Engineer: The target is the sulfur carrier protein ThiS from Bacillaceae: MKLLINGKERAVESKTLLDLMTELNVNGQLVVVELAGDIIPREQWSETELDEQKPVELVHFVGGG

The starting nanobody, numbered sequentially along its chain, is: EVQLLESGGGEVQPGGSLRLSCAASGFIDNYLGDSWYRQAPGKQREWVSTIFFDGGTAYAESVKGRFTISRDNAKNTLYLQMSSLRAEDTAVYYCARLYRGRDPSIRQPELVWGQGTLVTVKP

Computed backbone of the complex, before any changes:
Amino acid sequence: MKLLINGKERAVESKTLLDLMTELNVNGQLVVVELAGDIIPREQWSETELDEQKPVELVHFVGGG
Amino acid sequence: EVQLLESGGGEVQPGGSLRLSCAASGFIDNYLGDSWYRQAPGKQREWVSTIFFDGGTAYAESVKGRFTISRDNAKNTLYLQMSSLRAEDTAVYYCARLYRGRDPSIRQPELVWGQGTLVTVKP
């Protein structure tokens, strides 16, 4: 499916948010995920299905100056 | 609007412990998480630790195993338990709250900062 991720279209094979984190090689410990503006807890990622109509925003808490 | 007030700083011997507190007052929607940062004299401010809205935690490598971040949601208070303190931990420690602002056209999260509390580890 084609998803809008951080404002950019990307073709993905994943069906859930958890699968998406693996596919994108994202460290889930360092991000907050928003799905169509809704903040989704990590414990729900395995059960949260992706939808081409629902943009994904990955908010990174990156340390550093 | 939210205000953050740190406390618990002070002088300590190497190997000692301190617990920092950050009391939050006020309310914000779309809370994302809280962080501790620190700034040593002559250095850039550096990230120390984050606790996310869902309870997940992350730490800078330099503090892993020595510092523990926690939050008491009932008291709206963030904590940093510091153990095995070293001279290089001397800094002003700041808490920060990350949230999604009210303007839906702005995608970047917003930060609120405390004023800092000084931790001095004697040489």

Analyst: Every structure and effect on binding here is a computational prediction, not a measurement.

Engineer: How do the binder changes Leu32Trp and Arg100Asp fare? Leu32 rests on target Ile39, and Arg100 forms a salt bridge with target Glu34.

Analyst: They are expected to reduce affinity, and no reliable pose emerges. Aspartate may repel Glu34, though the bulky tryptophan could also be responsible.

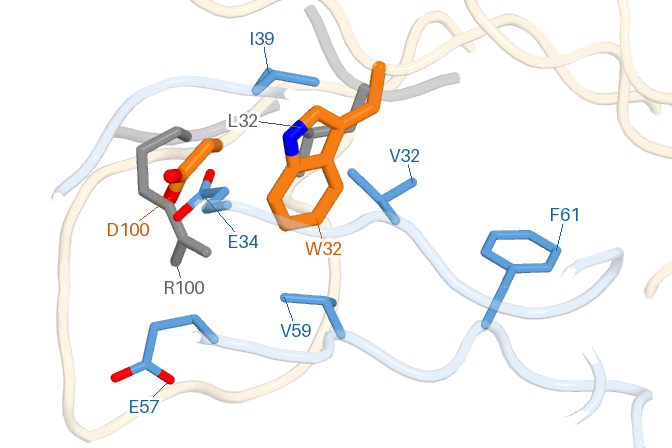
Leu32Trp and Arg100Asp near target Glu34 and Ile39, with old side chains gray, new ones orange and target residues blue. The close-ups each come from a single predicted structure, whose polar contacts are dashed; a bond that most other predictions lack is treated as absent in the text.

Engineer: What about Asn30Tyr, Thr50Ser and Phe52Met? Asn30 grazes target Ile39, Thr50 meets target Phe61, and Phe52 nestles among target Gln29, Leu30, Val32, Arg42 and Phe61.

Analyst: This candidate is a poorer predicted binder, with uncertain placement. Flexible methionine may fill that largely hydrophobic patch less well than a flat ring.

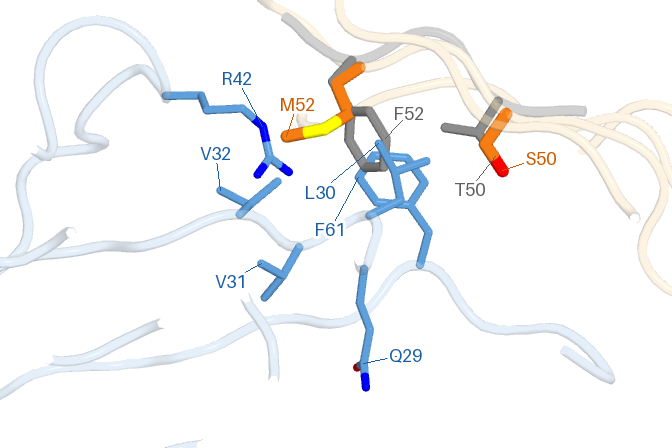
Phe52Met and Thr50Ser near target Leu30, Val32 and Phe61.

Engineer: And Phe53Ile, Gly56Gln and Leu98Val? Phe53 covers target Val32, Ile39 and Pro41, Gly56 brushes target Arg42, and Leu98 contacts target Phe61.

Analyst: Together they are expected to reduce affinity. Losing the ring may cost hydrophobic contact, but there is no dependable pose to confirm it.

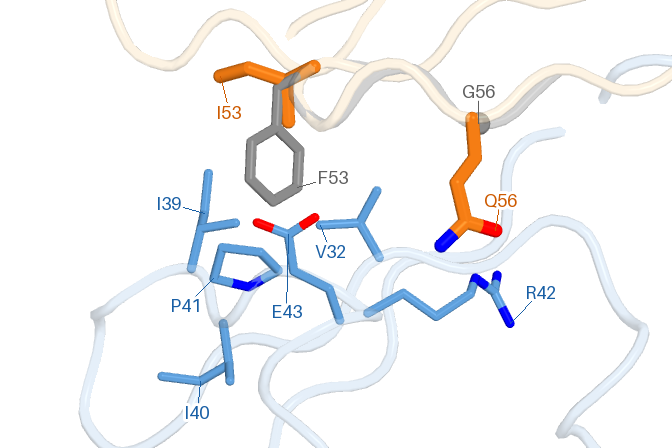
Phe53Ile and Gly56Gln near target Ile39, Pro41 and Arg42.

Engineer: Take Thr50Ser, Asp54Pro and Arg100Tyr. Asp54 lies against target Pro41 and Arg42, pairing with the arginine's charge and hydrogen-bonding to its backbone. Thr50 contacts target Phe61, and Arg100 target Glu34.

Analyst: The result is a poorer predicted binder whose pose is unresolved. Neither proline nor tyrosine can keep those salt bridges, a plausible cause.

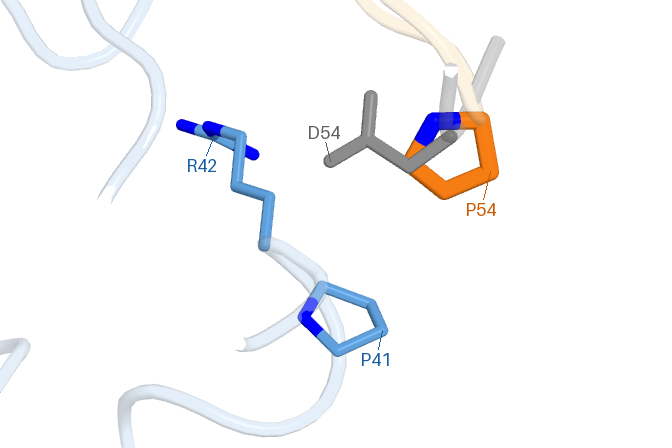
Asp54Pro beside target Pro41 and Arg42.

Engineer: What of Tyr31Leu, Asp54Glu and Arg100Met? Tyr31 skims target Ile39, while the others pair with target Arg42 and Glu34.

Analyst: These are expected to reduce affinity, and the new contacts are unclear. Glutamate keeps its charge but may reach too far, while methionine offers Glu34 no charged partner.

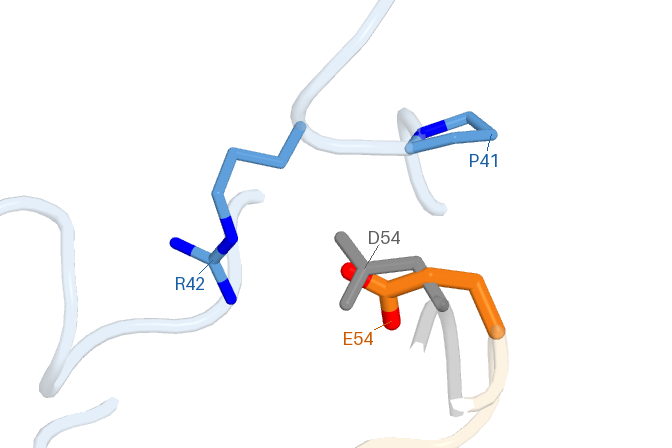
Asp54Glu beside target Pro41 and Arg42.

Engineer: Leu98Gln and Pro109Phe replace residues lying on target Phe61 and Val59, respectively. What happens?

Analyst: Predicted affinity is about the same, so the parent sequence stays. Without a trustworthy pose, contacts cannot explain why.

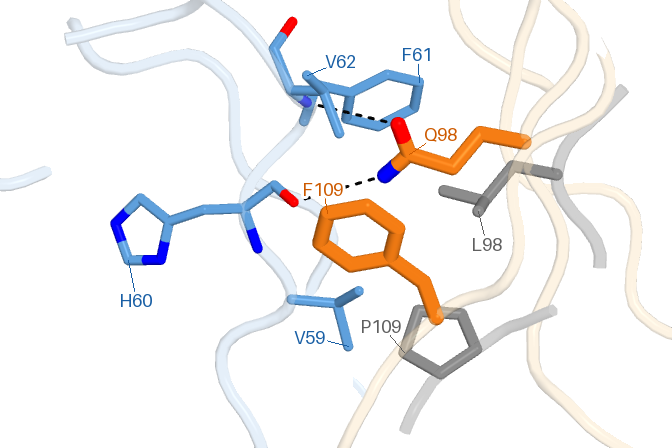
Leu98Gln and Pro109Phe near target Val59 and Phe61.

Engineer: How about Asn30Tyr, Asp54Gly and Gly56His? Asp54 bonds to target Arg42, which Gly56 only brushes, and Asn30 grazes target Ile39.

Analyst: That makes a poorer predicted binder, with no settled placement. Glycine gives up the salt bridge and may also loosen CDR2.

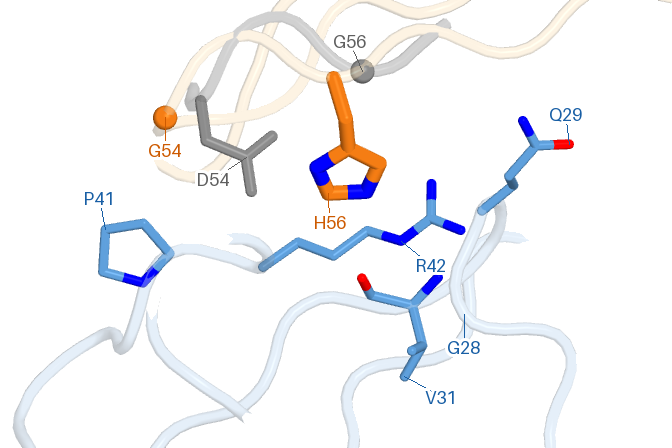
Asp54Gly and Gly56His near target Gln29, Pro41 and Arg42.

Engineer: And Leu32Trp, Thr50Met and Arg100Asn, at the contacts with target Ile39, Phe61 and Glu34, respectively?

Analyst: The combination is expected to reduce affinity. Its geometry is uncertain, but the larger side chains may crowd the interface while asparagine drops a charge pair.

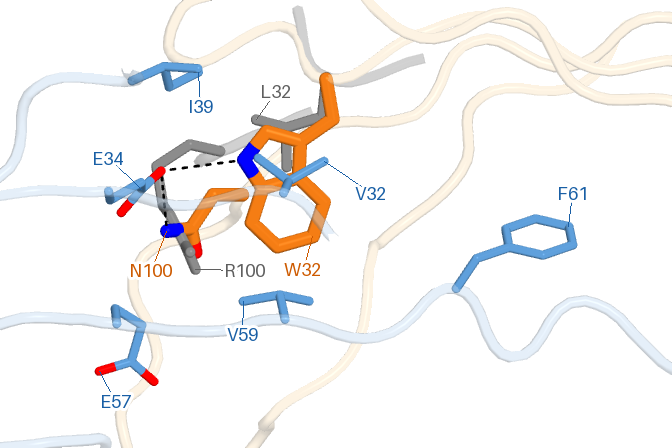
Leu32Trp and Arg100Asn near target Glu34, Ile39 and Phe61.

Engineer: What do Asp29Pro and Leu111Phe do? Neither original residue consistently touches the target.

Analyst: Expected affinity is essentially unchanged, and neither is kept. Binder Leu32 gains contact with target Phe61, but both new residues remain off the interface, which may explain the indifference.

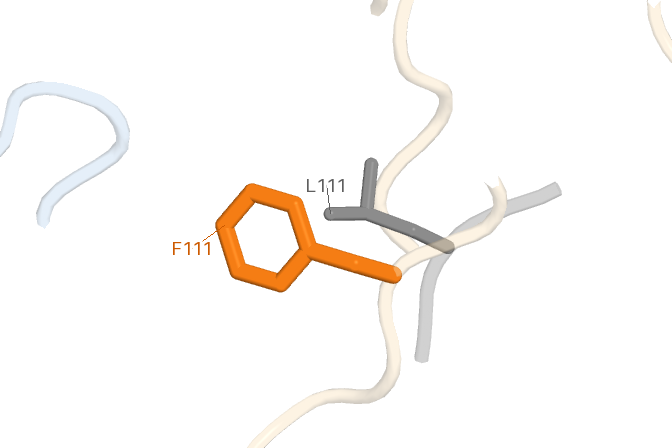
Leu111Phe, with no target residue close enough to draw.

Engineer: Consider Leu32Arg and Asp54Glu, where leucine sits on target Ile39 and aspartate engages target Pro41 and Arg42.

Analyst: This is a poorer predicted binder, lacking a reliable pose. Arginine probably suits the hydrophobic surface badly, and glutamate's extra length may contribute.

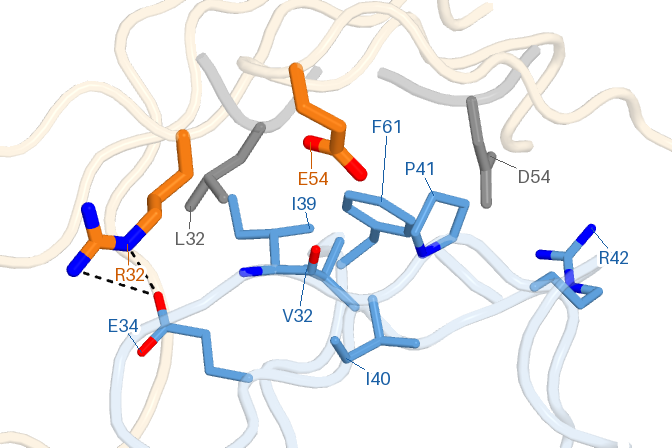
Leu32Arg and Asp54Glu near target Ile39, Pro41 and Arg42.

Engineer: What about Leu98Ala and Arg107Asn? Leu98 touches target Phe61, and Arg107 forms a salt bridge with target Glu57.

Analyst: They are expected to enhance affinity greatly, and this candidate becomes the parent sequence. Ala98 still touches Phe61. Asn107 gives up the salt bridge, meets target Asn6 and forms a backbone-to-backbone hydrogen bond with target His60. Binder Leu32 and Pro109 also reach Phe61, and binder Arg100 reaches target Val59. Smaller side chains may let CDR3 settle closer to the target strand, though neither change can be credited alone.

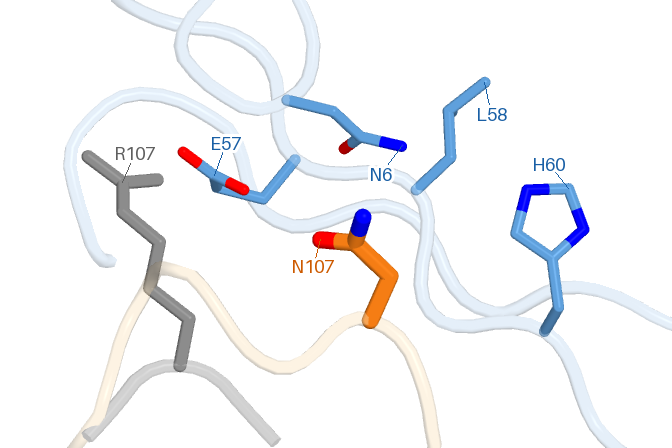
Arg107Asn near target Asn6, Glu57 and His60, with the old binder laid onto the new pose.

Engineer: How do Tyr99Pro, Asn107Thr and Pro109Ala compare? Tyr99 has no lasting target contact, Asn107 engages target Asn6 and His60, and Pro109 covers target Val59 and Phe61.

Analyst: They give a far poorer predicted binder that cannot be placed with confidence. Adding one proline and removing another may reshape CDR3, disrupting the backbone pairing.

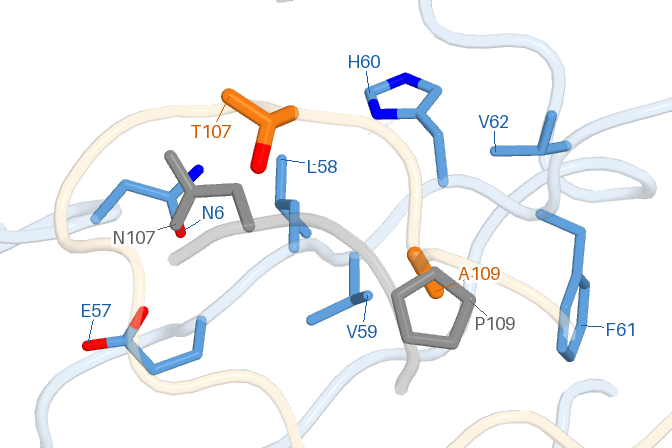
Asn107Thr and Pro109Ala near target Asn6, Val59, His60 and Phe61.

Engineer: And Asn30Arg, Pro104His and Asn107His? Asn30 now lacks a steady contact, Pro104 skims target Glu57, and Asn107 meets target Asn6 and His60.

Analyst: This better predicted binder becomes the parent sequence. His107 keeps the Asn6 contact and His60 backbone bond, and also leans on Glu57 and hydrogen-bonds to it. His104 hydrogen-bonds to target Glu34, while Arg30 grazes target Ile39. Hydrogen-bond donors plausibly suit this acidic patch, but the individual contributions are unknown.

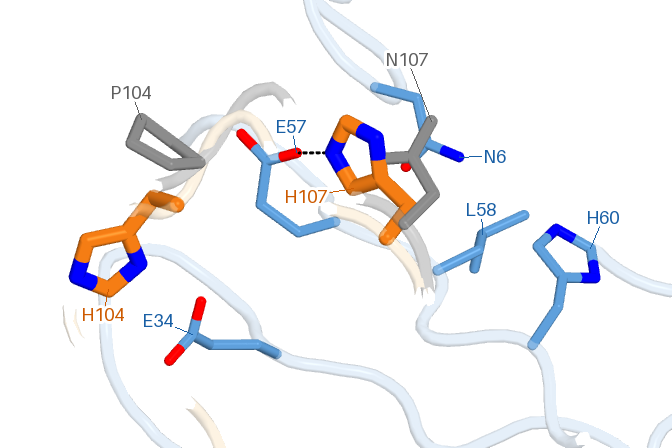
Asn107His and Pro104His near target Asn6, Glu34, Glu57 and His60.

Engineer: What follows from Tyr59Met and Arg100His? Binder Tyr59 has no regular partner on the target, while Arg100 pairs with target Glu34 and touches target Val59.

Analyst: The pair is expected to enhance affinity, and both carry forward. His100 hydrogen-bonds to Glu34 and fits against target Glu34, Glu57 and Val59. Binder His104 switches its hydrogen bond from Glu34 to Glu57, binder His107 lets go of Glu57, and binder Leu32 gains target Val59. The compact ring may fit more snugly than arginine. Met59 makes no steady contact, although an indirect effect remains possible.

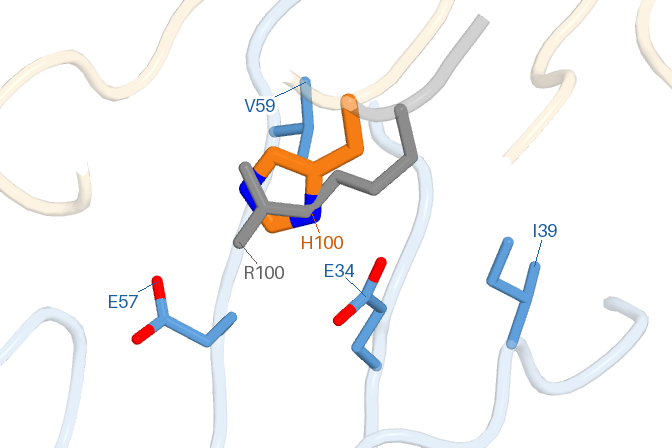
Arg100His among target Glu34, Glu57 and Val59.

Engineer: Take Asp54Trp, Ala58Gln and His100Arg. Asp54 bonds to target Arg42 but sits near the like charge of target Glu43. Ala58 brushes target Gln29 and Leu30, and His100 contacts target Glu34, Glu57 and Val59.

Analyst: These are expected to reduce affinity sharply. Trp54 lies on target Val32, Pro41 and Arg42 without aspartate's polar bonds. Gln58 meets Leu30, and Arg100 restores the Glu34 salt bridge. Binder Leu32, Trp47 and Phe52 lose target Val59, Val62 and Gln29, respectively. The added bulk apparently cannot make up for the lost bonds and disturbed packing.

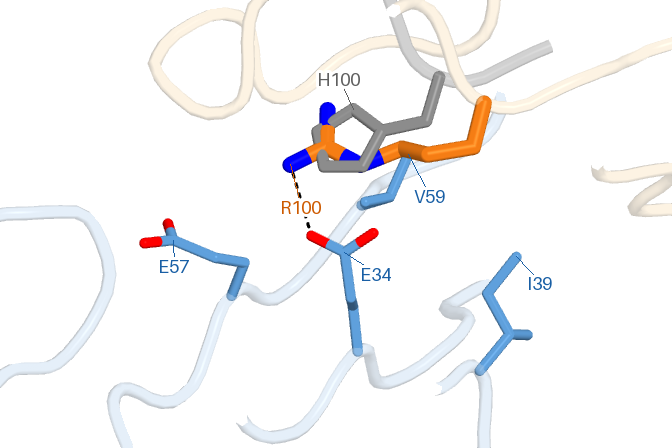
His100Arg near target Glu34, Ile39 and Val59.

Engineer: What about Phe52Leu, Gln108Glu and Pro109Ala? Phe52 spans target Gln29, Leu30, Val32, Arg42 and Phe61. Gln108 skims target Val59 and His60, and Pro109 rests on target Val59 and Phe61.

Analyst: The candidate is a much poorer predicted binder. Leu52 retains only Leu30 and Phe61. Glu108 reaches target Val62, and Ala109 keeps Phe61 and gains a backbone bond to His60 but loses Val59. The lost hydrophobic coverage probably outweighs the new contacts.

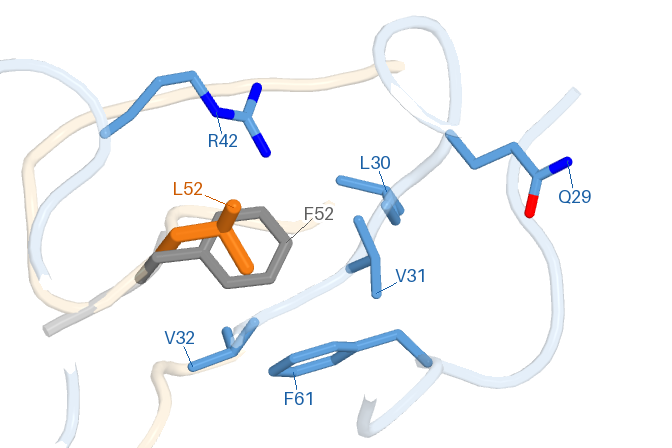
Phe52Leu among target Gln29, Leu30, Val32, Arg42 and Phe61.

Engineer: And Tyr31Lys, His107Asn and Pro109Leu? Tyr31 lightly touches target Ile39, His107 engages target Asn6 and His60, and Pro109 covers target Val59 and Phe61.

Analyst: They are expected to reduce affinity substantially, leaving no credible pose. Asparagine supported the His60 bond earlier, so suspicion leans toward the lysine or the lost proline, though neither is isolated.

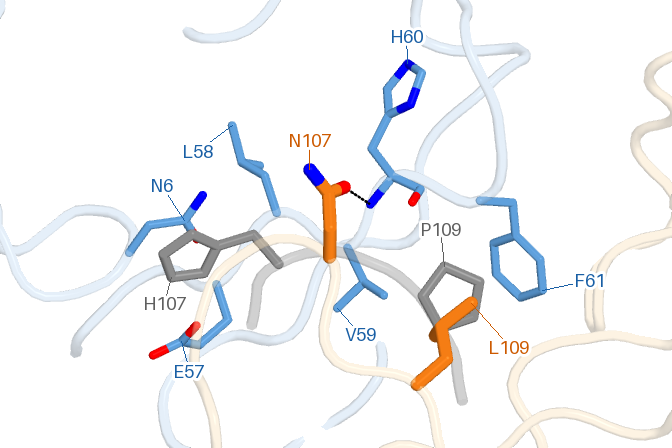
His107Asn and Pro109Leu near target Asn6, Val59, His60 and Phe61.

Engineer: How do Arg30Met and His100Asn fare? In the parent sequence, Arg30 now forms a salt bridge with target Glu34, while His100 bonds to that glutamate and touches target Glu57 and Val59.

Analyst: A far poorer predicted binder results. Met30 rests on target Ile39, and Asn100 keeps the Glu34 hydrogen bond but none of histidine's packing. That bond alone seems insufficient once both the ring and the neighbouring positive charge are gone.

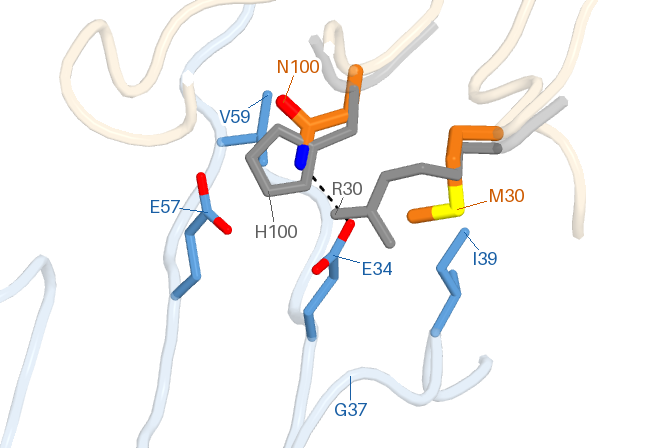
His100Asn and Arg30Met near target Glu34, Ile39, Glu57 and Val59.

Engineer: Which candidate is best overall?

Analyst: The one carrying Asn30Arg, Tyr59Met, Leu98Ala, Arg100His, Pro104His and Arg107His. It is a far better predicted binder than the start, with moderate confidence in its modelled interface: EVQLLESGGGEVQPGGSLRLSCAASGFIDRYLGDSWYRQAPGKQREWVSTIFFDGGTAMAESVKGRFTISRDNAKNTLYLQMSSLRAEDTAVYYCARAYHGRDHSIHQPELVWGQGTLVTVKP

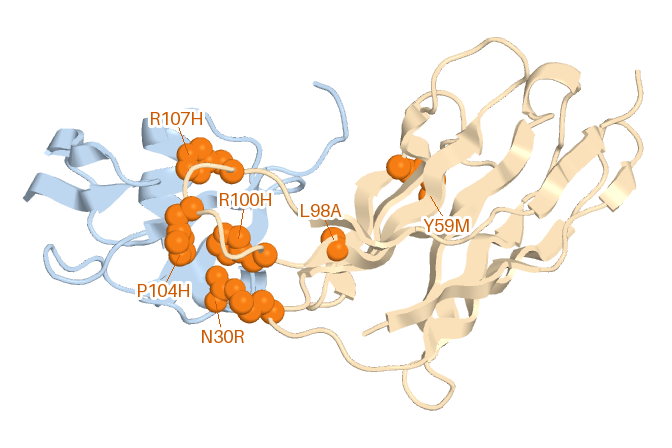
The whole final complex, target pale blue and binder pale orange, with side chains that differ from the start as orange spheres.

Engineer: What does this target want from a binder?

Analyst: The predictions favor hydrophobic cover over target Val32, Ile39, Val59 and Phe61, supplied by binder Leu32, aromatic Phe52 and Phe53, compact Thr50 and Ala98, and Pro109. Binder Trp47 extends that cover to target Val62 and Gly63. They also favor a short acid at binder position 54 for target Arg42, and binder Arg30, His100 and His104 facing target Glu34 and Glu57. At binder position 107, histidine or asparagine accommodates backbone pairing with target His60.

Because changes came in groups, the cautions are inferences: avoid bulk or charge at binder position 32, shrinking the CDR2 rings, and replacing Asp54 or His100. Replacing Pro109 is tolerated in one early candidate but looks risky once CDR3 pairs with the target strand.